# Substitutions in a nanobody against a helix-turn-helix protein

The target is a helix-turn-helix DNA binding domain protein from Caudoviricetes.

Target sequence: MTVREKRIPLSPRLALDQFKEVWGDGYLLGDIATKLTCIEFEAMADLLLAIGVDERTIEAFEDDHSEGDDCGDMHCRCGDTDCIEERTKA

Starting nanobody binder, numbered sequentially rather than by an antibody scheme: DVQLQASGGGSVQAGGSLRLSCVASQNISNFKSVGWYRQVPGSQRERVALIEYGIIYYAGSVEGRFTISRDNAKNSIYLQMNNLKPEDSAVYYCRARDYNKYWGQGTQVTVSS

This is the structural model for those sequences.
């Protein structure tokens, strides 16, 4: 019988530092960007900002995410007038 | 391998009502996002109503007239359309999302004045 070794988690502070180091990466964020719903993207982007990831990295992440949105979704960037009106509402 | 089957379209006079249904081949409780989109020939498919993580969004043109709902026990997503207008005429598609995006086939709604 194989026993799986239990993962030893980092302290909260070190965990946040490692998360910022690993996930503050435009290549990694770009790989998942179009697979996230708008709420999932917003939650990740807000966390990344809060832990100090560079704003330009987050902007690139949003640019990548927007390519997966359909017309009328929050981050769609098409030029359709009705879509623009919908995505500029609060 | 998720299949969505939309139904309930038809012809109705302005001011009338229709109820669209979309049945999923899998348990819809796992879908993070479910919604209805519509398309008029020559235009892009666009959002009409969406439930995403329990938050409901409507296009401004249908707010107050349309109601989206889901019934997880029946694996179904609904769109109640009241006070229909000729500009609501379109093919309506249901969409569901996990990490992947799944579309139903369209159902035609035609509203005559």
């Amino acid at each position: 019988m194989t026993v799986r070794e239990k993962r030893i988690p980092l302290s909260p502070r070190l965990a946040l530092d490692q998360f910022k180091e690993v996930w503050g990466d435009g290549y990694l964020l770009g790989d998942i960007a179009t697979k996230l719903t708008c709420i999932e993207f917003e939650a990740m982007a807000d966390l990344l900002l809060a832990i100090g990831v560079d704003e330009r990295t987050i902007e690139a992440f949003e640019d990548d995410h927007s390519e997966g949105d359909d017309c009328g979704d929050m981050h769609c960037r098409c030029g359709d007038t009705d879509c623009i009106e919908e995505r500029t509402k609060a | 391998d998720v299949q969505l089957q939309a139904s309930g379209g038809g012809s109705v006079q302005a001011g009338g009502s229709l109820r669209l249904s979309c049945v999923a081949s899998q348990n819809i409780s796992n879908f993070k996002s479910v919604g209805w989109y519509r398309q008029v020939p020559g235009s892009q498919r666009e959002r009409v109503a969406l439930i995403e993580y329990g938050i409901i969004y409507y296009a401004g043109s249908v707010e107050g007239r349309f109601t989206i709902s889901r019934d997880n026990a029946k694996n179904s997503i609904y769109l109640q359309m009241n006070n229909l207008k000729p500009e609501d005429s379109a093919v309506y598609y249901c969409r569901a999302r996990d990490y992947n995006k799944y579309w139903g086939q369209g159902t035609q709604v035609t509203v005559s004045s």

All structures and binding changes here are computed predictions, not laboratory measurements.

## The binder's CDR loops

Q: What affinity change is expected from arginine in place of Ser33 (CDR1) and proline in place of Arg95 (CDR3)?

A: A large predicted decrease, with no reliable pose. Binder Ser33 only grazes target Thr37, whereas Arg95 forms salt bridges with target Asp70 and Asp73. Proline removes that charge and constrains the backbone, a plausible cause, though the bulky Arg33 may contribute. The starting sequence remains the working design.

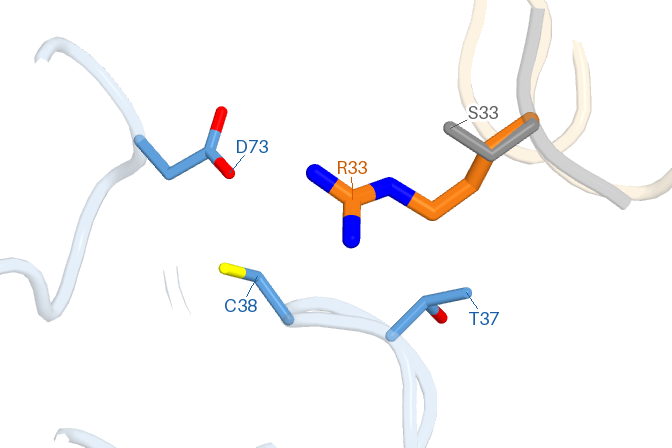
Arginine (orange) in place of Ser33 (gray), overlaid on the earlier pose, with target Thr37, Cys38 and Asp73 (blue). Dashes in these pictures mark polar contacts in a single prediction; the text goes by what most predictions agree on, which may be fewer bonds.

Q: In your opinion, does arginine in place of Ala59 (CDR2) push predicted affinity up or down?

A: Up. Alanine hardly reaches target Glu86, while arginine rests against it and forms a salt bridge with target Asp82. A long, positive side chain appears to suit this acidic helix, although several other contacts shift too. Arg59 joins the working design.

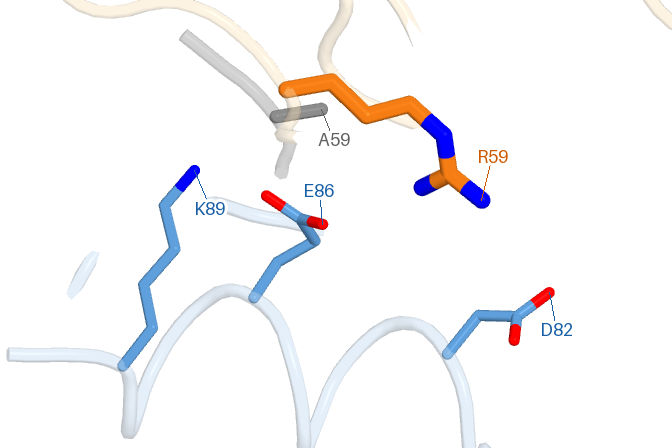
Arginine in place of Ala59, with target Asp82, Glu86 and Lys89.

Q: True or false: tryptophan in place of Tyr53 (CDR2) and lysine in place of Arg97 (CDR3) would cost some predicted binding.

A: False; predicted binding improves, and both are kept. Like their predecessors, Trp53 lies against target Ile39 and Glu40, hydrogen bonding to the latter, and Lys97 touches target Thr37 and bonds to the Thr34 backbone. Binder Tyr37 and Ile55 gain packing against target Asp73 and Ile39, respectively. The fit may be snugger, but neither substitution can be credited alone.

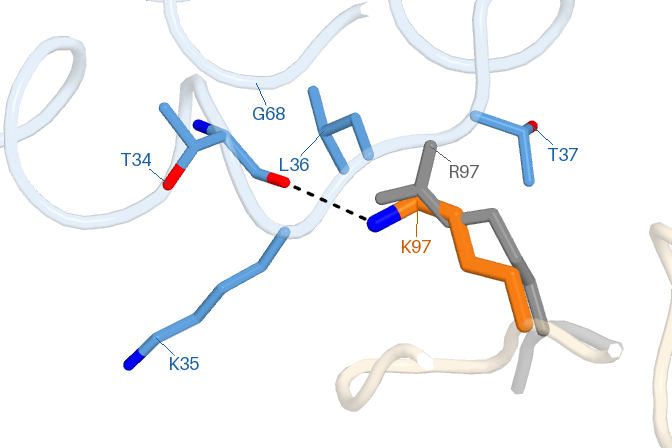
Lysine in place of Arg97, with target Thr34 through Thr37 and Gly68.

Q: Does leucine in place of Tyr58 (CDR2) disrupt the modelled association?

A: No, it is essentially unaffected. Either residue hydrogen bonds to target Lys89 through its own backbone, which suggests that the aromatic ring adds little. The working design keeps Tyr58.

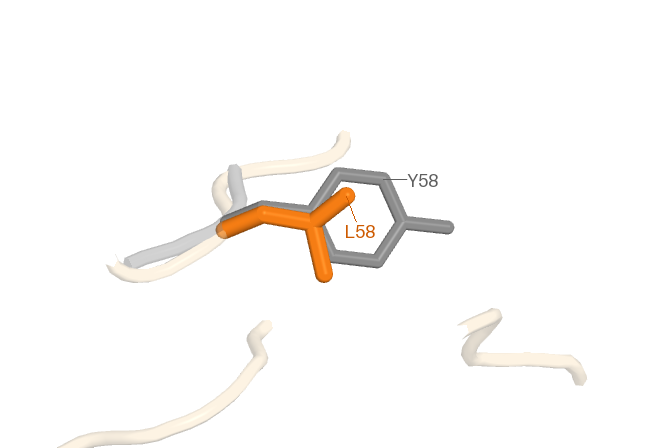
Leucine in place of Tyr58, with no target residue near enough to draw.

## Around target Thr34 to Glu40 and the helix at Asp82

Q: How do serine in place of Glu52 (CDR2) and tryptophan in place of Arg59 affect the computed favourability of binding?

A: It falls steeply, and no dependable pose emerges. Binder Glu52 lies against target Thr37 and Ile39 and hydrogen bonds to the backbone of Cys38 and Ile39, which serine may be too short to reach. Tryptophan also gives up the charge that pairs with target Asp82. Either could be responsible, and neither is kept.

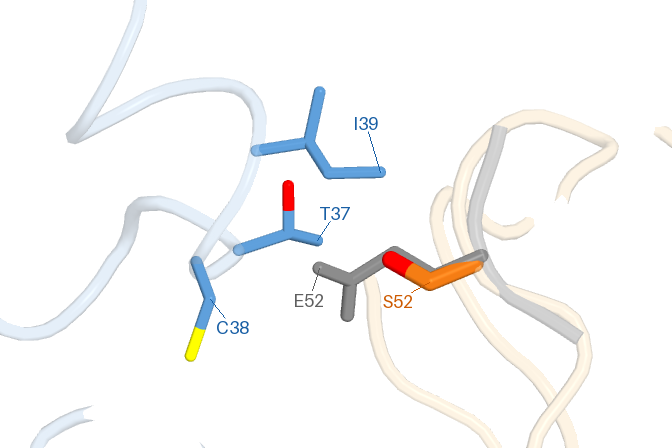
Serine in place of Glu52, overlaid on the earlier pose, with target Thr37, Cys38 and Ile39.

Q: What is the expected affinity change with isoleucine in place of Lys97?

A: A predicted decrease, so Lys97 stays. Isoleucine still touches target Thr37, but its side chain cannot hydrogen bond to the Thr34 backbone. Binder Trp53 also loses its bond to target Glu40, and a new salt bridge from binder Lys32 to Glu40 evidently does not compensate. Position 97 seems to need a long hydrogen bond donor.

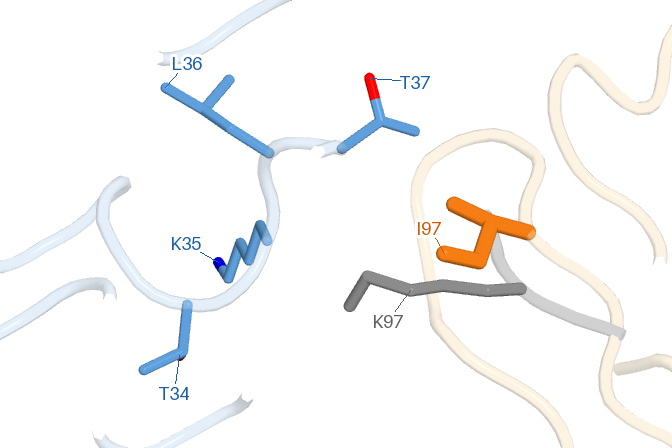
Isoleucine in place of Lys97, with target Thr34 through Thr37.

Q: Which way would you expect aspartate in place of Glu52 and arginine in place of Tyr99 (CDR3) to move affinity?

A: Up, by prediction, and both enter the working design. The shorter Asp52 keeps the bonds to the target backbone at Cys38 and Ile39 and adds one to Thr37. Tyr99 merely leans on target Lys35, whereas Arg99 also bonds to its backbone and forms a salt bridge with target Glu40. Both add polar contacts, so either or both may explain the gain.

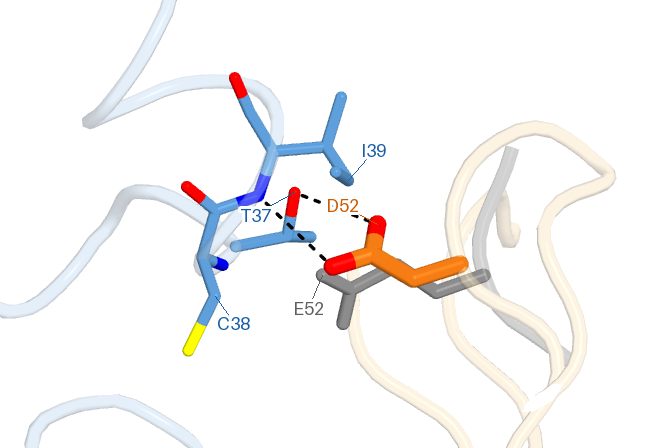
Aspartate in place of Glu52, with target Thr37, Cys38 and Ile39.

Q: True or false: lysine in place of Arg59 and glycine in place of Asp98 (CDR3) would weaken predicted binding.

A: False; predicted binding is about the same. Lys59 stays against target Glu86 without bridging to Asp82, while binder Arg47 gains a salt bridge to Glu86, perhaps offsetting the loss. Position 98 only brushes target Lys35 either way. The working design is unchanged.

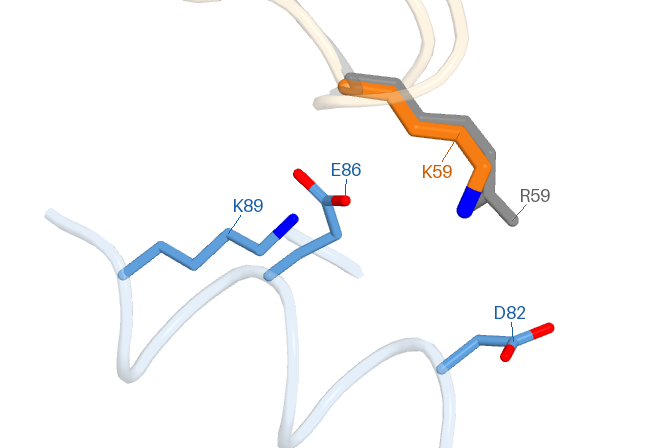
Lysine in place of Arg59, with target Asp82, Glu86 and Lys89.

Q: Do phenylalanine in place of Asp52 and glutamate in place of Lys97 disrupt the modelled association?

A: Yes, severely, and the binder cannot be placed with confidence. A phenyl ring cannot reproduce the hydrogen bonds from Asp52 to target Thr37, Cys38 and Ile39. Glutamate reverses the charge at 97 and cannot donate to the backbone of target Thr34. Both are plausible causes, and both are dropped.

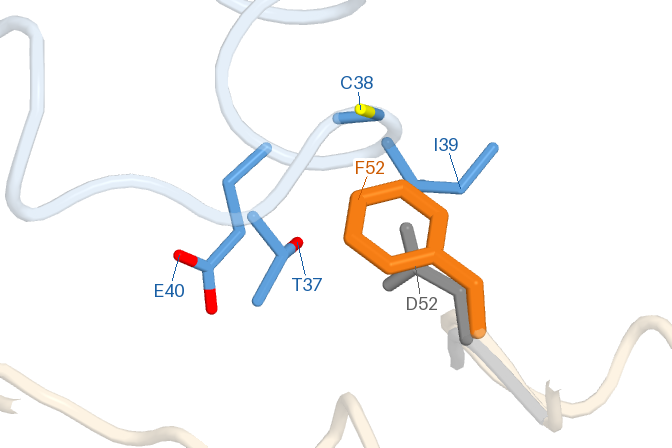
Phenylalanine in place of Asp52, overlaid on the earlier pose, with target Thr37 through Glu40.

Q: How does the computed favourability of binding respond to tyrosine in place of both Arg59 and Arg99?

A: It drops sharply, leaving no trustworthy pose, so the arginines stay. Neutral tyrosines cannot maintain their salt bridges to target Asp82 and Glu40. Earlier designs dock with Tyr99, which casts suspicion on the ring at 59, but this round does not isolate it.

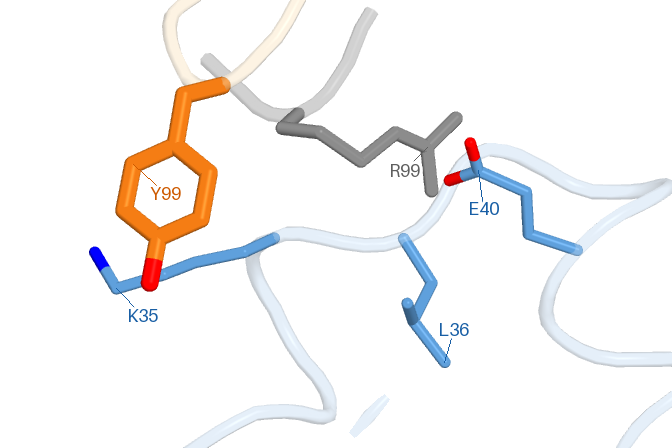
Tyrosine in place of Arg99, with target Lys35, Leu36 and Glu40.

## The target's Asp70 to Met74 loop and the surfaces beside it

Q: What affinity change is expected from phenylalanine in place of Leu50 (CDR2)?

A: A large predicted decrease, so Leu50 stays. Leucine only skims target Asp73, and phenylalanine makes no consistent target contact. The contacts do not explain so large a loss, though the ring might crowd neighbouring binder side chains.

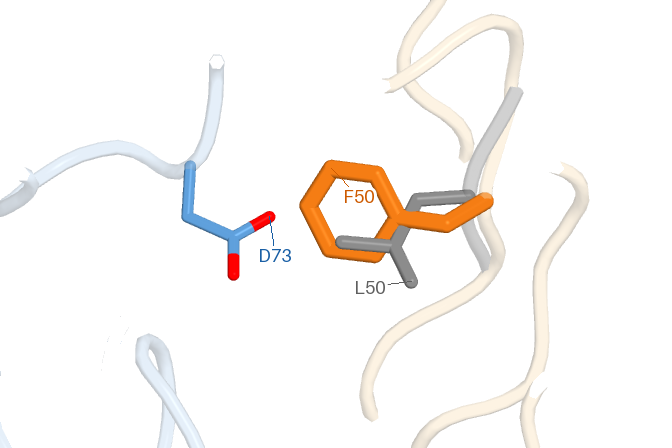
Phenylalanine in place of Leu50, with target Asp73.

Q: In your view, do glutamine in place of Arg59 and lysine in place of Arg99 raise or lower predicted affinity?

A: They lower it, and neither is kept. Gln59 still touches target Glu86, and Lys99 target Lys35, but the salt bridges to target Asp82 and Glu40 vanish, as does the bond to the Lys35 backbone. Lysine preserves the charge at 99, so the contacts there probably depend on arginine's reach and branched tip.

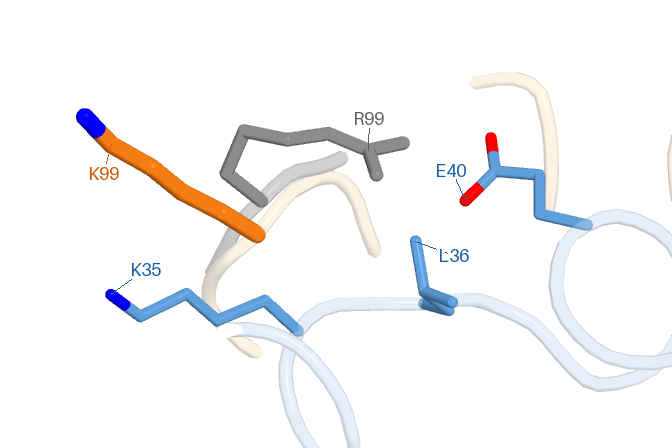
Lysine in place of Arg99, with target Lys35, Leu36 and Glu40.

Q: True or false: tryptophan in place of Tyr57 (CDR2) and glycine in place of Asp98 would cost some predicted binding.

A: True, predicted binding weakens, and both are set aside. Tyr57 rests on target Met74, whereas the larger tryptophan finds no stable partner. Gly98, like aspartate, scarcely meets target Lys35. It also appears in an earlier neutral round, making Trp57 the likelier cause.

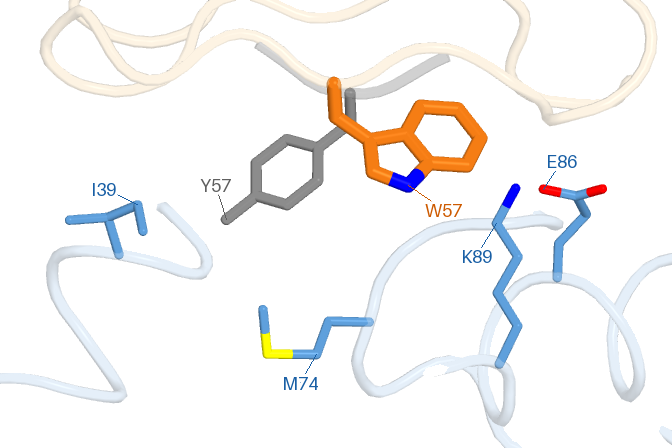
Tryptophan in place of Tyr57, with target Ile39, Met74, Glu86 and Lys89.

Q: Is the modelled association disrupted by isoleucine in place of Tyr58 and threonine in place of Lys97?

A: Yes, badly, so neither carries forward. Ile58 loses the backbone bond to target Lys89. Thr97 loses the bond to target Thr34 and hardly reaches Thr37, and binder Lys101 no longer bridges to target Asp70. This fits a need for length at 97, although branching near the backbone at 58 may also hurt.

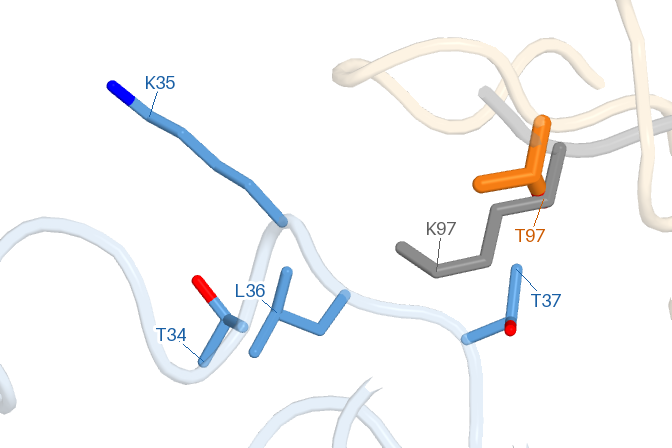
Threonine in place of Lys97, with target Thr34 through Thr37.

Q: How is the computed favourability of binding affected by phenylalanine in place of Tyr58?

A: It is about the same, and Tyr58 stays. Phe58 only grazes target Glu86 and Lys89, and its backbone no longer bonds to Lys89. That bond therefore seems dispensable, and its loss is unlikely to explain the previous round.

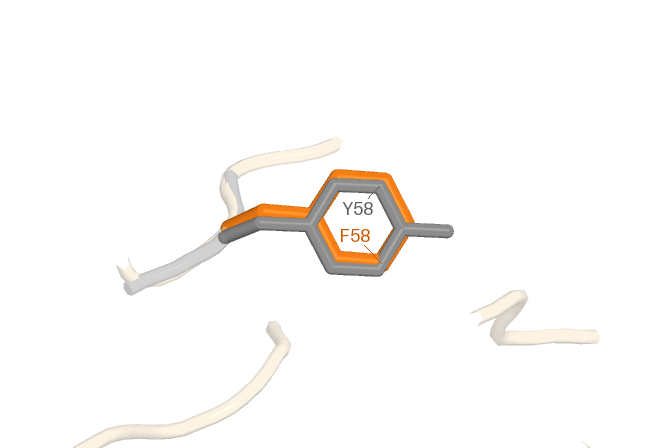
Phenylalanine in place of Tyr58, with no target residue near enough to draw.

Q: What is the expected affinity change with aspartate in place of Arg95 and serine in place of Arg99?

A: A large predicted decrease, so both arginines remain. Asp95 makes no lasting contact and is probably repelled by target Asp70 and Asp73, the partners of Arg95. Ser99 still touches target Lys35 but loses the backbone bond and the bridge to target Glu40. The two effects cannot be separated.

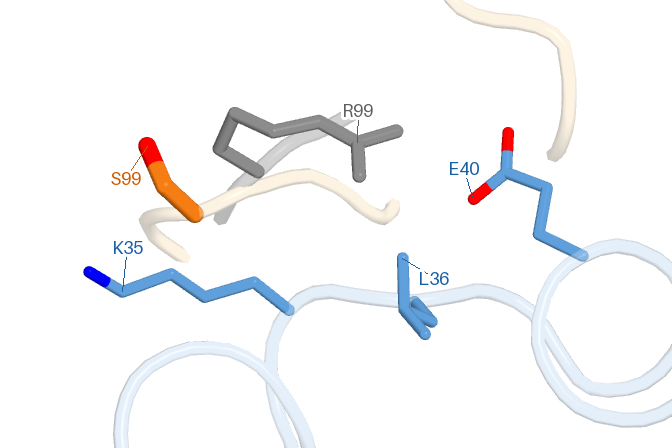
Serine in place of Arg99, with target Lys35, Leu36 and Glu40.

## CDR2 and CDR3 along the target backbone

Q: Would you expect glutamate in place of Asp52 and serine in place of Lys101 (CDR3) to push affinity up or down?

A: Down, by prediction, and neither is kept. Glu52 holds the target backbone at Cys38 and Ile39 but loses the hydrogen bond to Thr37. The short, neutral Ser101 loses both the salt bridge to target Asp70 and the bond to the Gly68 backbone. Binder Arg45 picks up target Asp70 and Cys71, apparently without making up the difference.

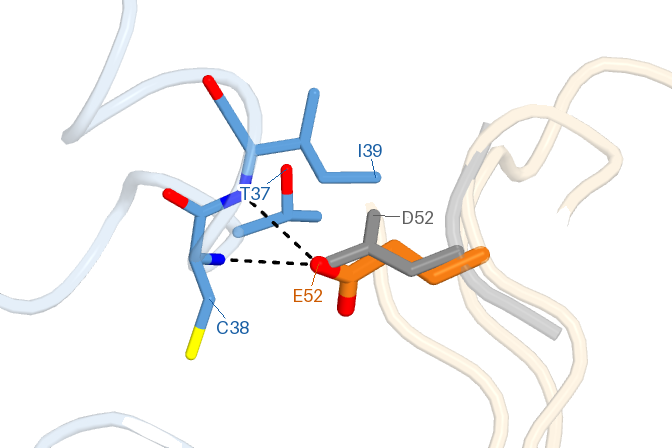
Glutamate in place of Asp52, with target Thr37, Cys38 and Ile39.

Q: True or false: threonine in place of Asp52 and glutamine in place of Asp98 would reduce predicted binding.

A: True; the predicted loss is large, no convincing pose remains, and both are discarded. Asp98 has little contact with target Lys35, so the likelier cause is removal of the carboxylate at 52, which suits the backbone amides of target Cys38 and Ile39.

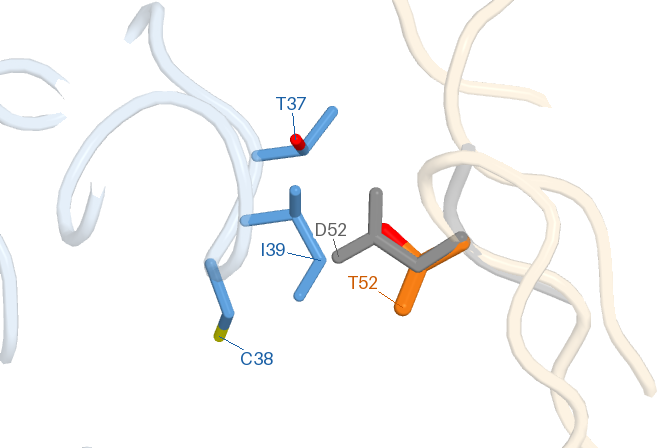
Threonine in place of Asp52, overlaid on the earlier pose, with target Thr37, Cys38 and Ile39.

Q: What do asparagine in place of Arg59 and serine in place of Lys97 do to the computed favourability of binding?

A: It goes far down, and neither is adopted. Asn59 touches target Glu86 but loses the bridge to Asp82, and Ser97 lets go of target Thr34 and Thr37. Binder Arg99 also loses its bond to the backbone of target Lys35. Short, neutral side chains probably loosen both regions at once.

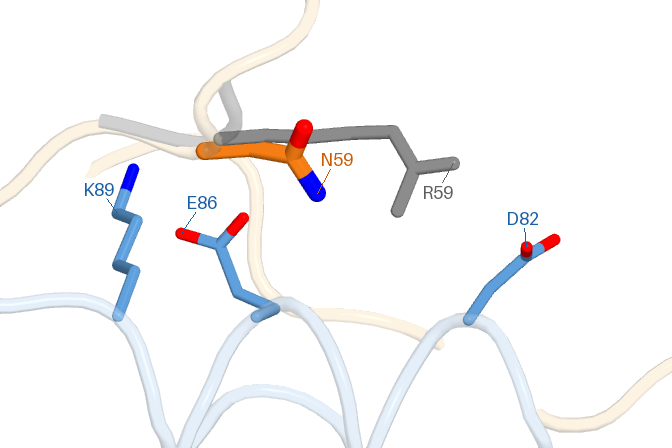
Asparagine in place of Arg59, with target Asp82, Glu86 and Lys89.

## The whole interface

The best design comes from round seven and carries Asp52, Trp53, Arg59, Lys97 and Arg99. It is predicted to bind far better than the start, with moderate confidence in the modelled interface.

Final sequence: DVQLQASGGGSVQAGGSLRLSCVASQNISNFKSVGWYRQVPGSQRERVALIDWGIIYYRGSVEGRFTISRDNAKNSIYLQMNNLKPEDSAVYYCRAKDRNKYWGQGTQVTVSS

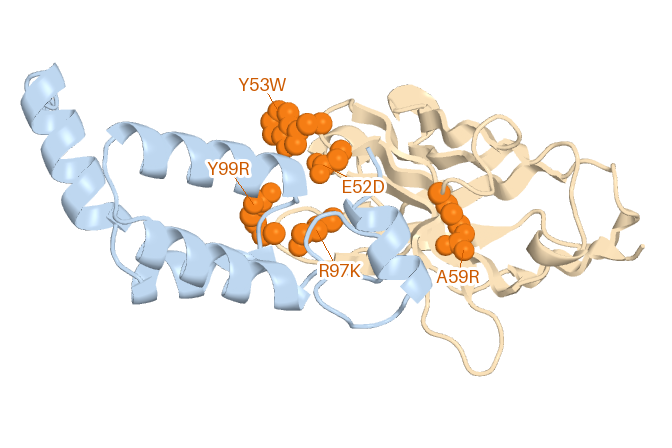
The final complex, with the target pale blue, the binder pale orange and side chains that differ from the start as orange spheres.

The predictions favour long, positive side chains facing the target's acids: binder Arg95 at target Asp70 and Asp73, Lys101 at Asp70, Arg99 at Glu40, and Arg59 at Asp82 and Glu86. Of these, only Arg59 is tested alone, and lysine appears tolerable there.

Along target Thr34 to Glu40, they favour side chains that hydrogen bond to the backbone: a carboxylate at binder position 52, probably aspartate, and lysine or arginine at 97. Binder Trp53 supplies aromatic packing on target Ile39 and Glu40, as Tyr57 does on Met74. The binder's framework residues Tyr37, Arg47 and Trp103 contact target Asp70 to Asp73, but alternatives are untested.

Binder position 58 accepts leucine or phenylalanine, and 98 seems to accept glycine. The predictions disfavour phenylalanine at 50 and isoleucine at 97. On the weaker evidence of paired substitutions, they also disfavour removing the acid at 52, tryptophan at 57, and any loss of positive charge at 59, 95, 97, 99 or 101.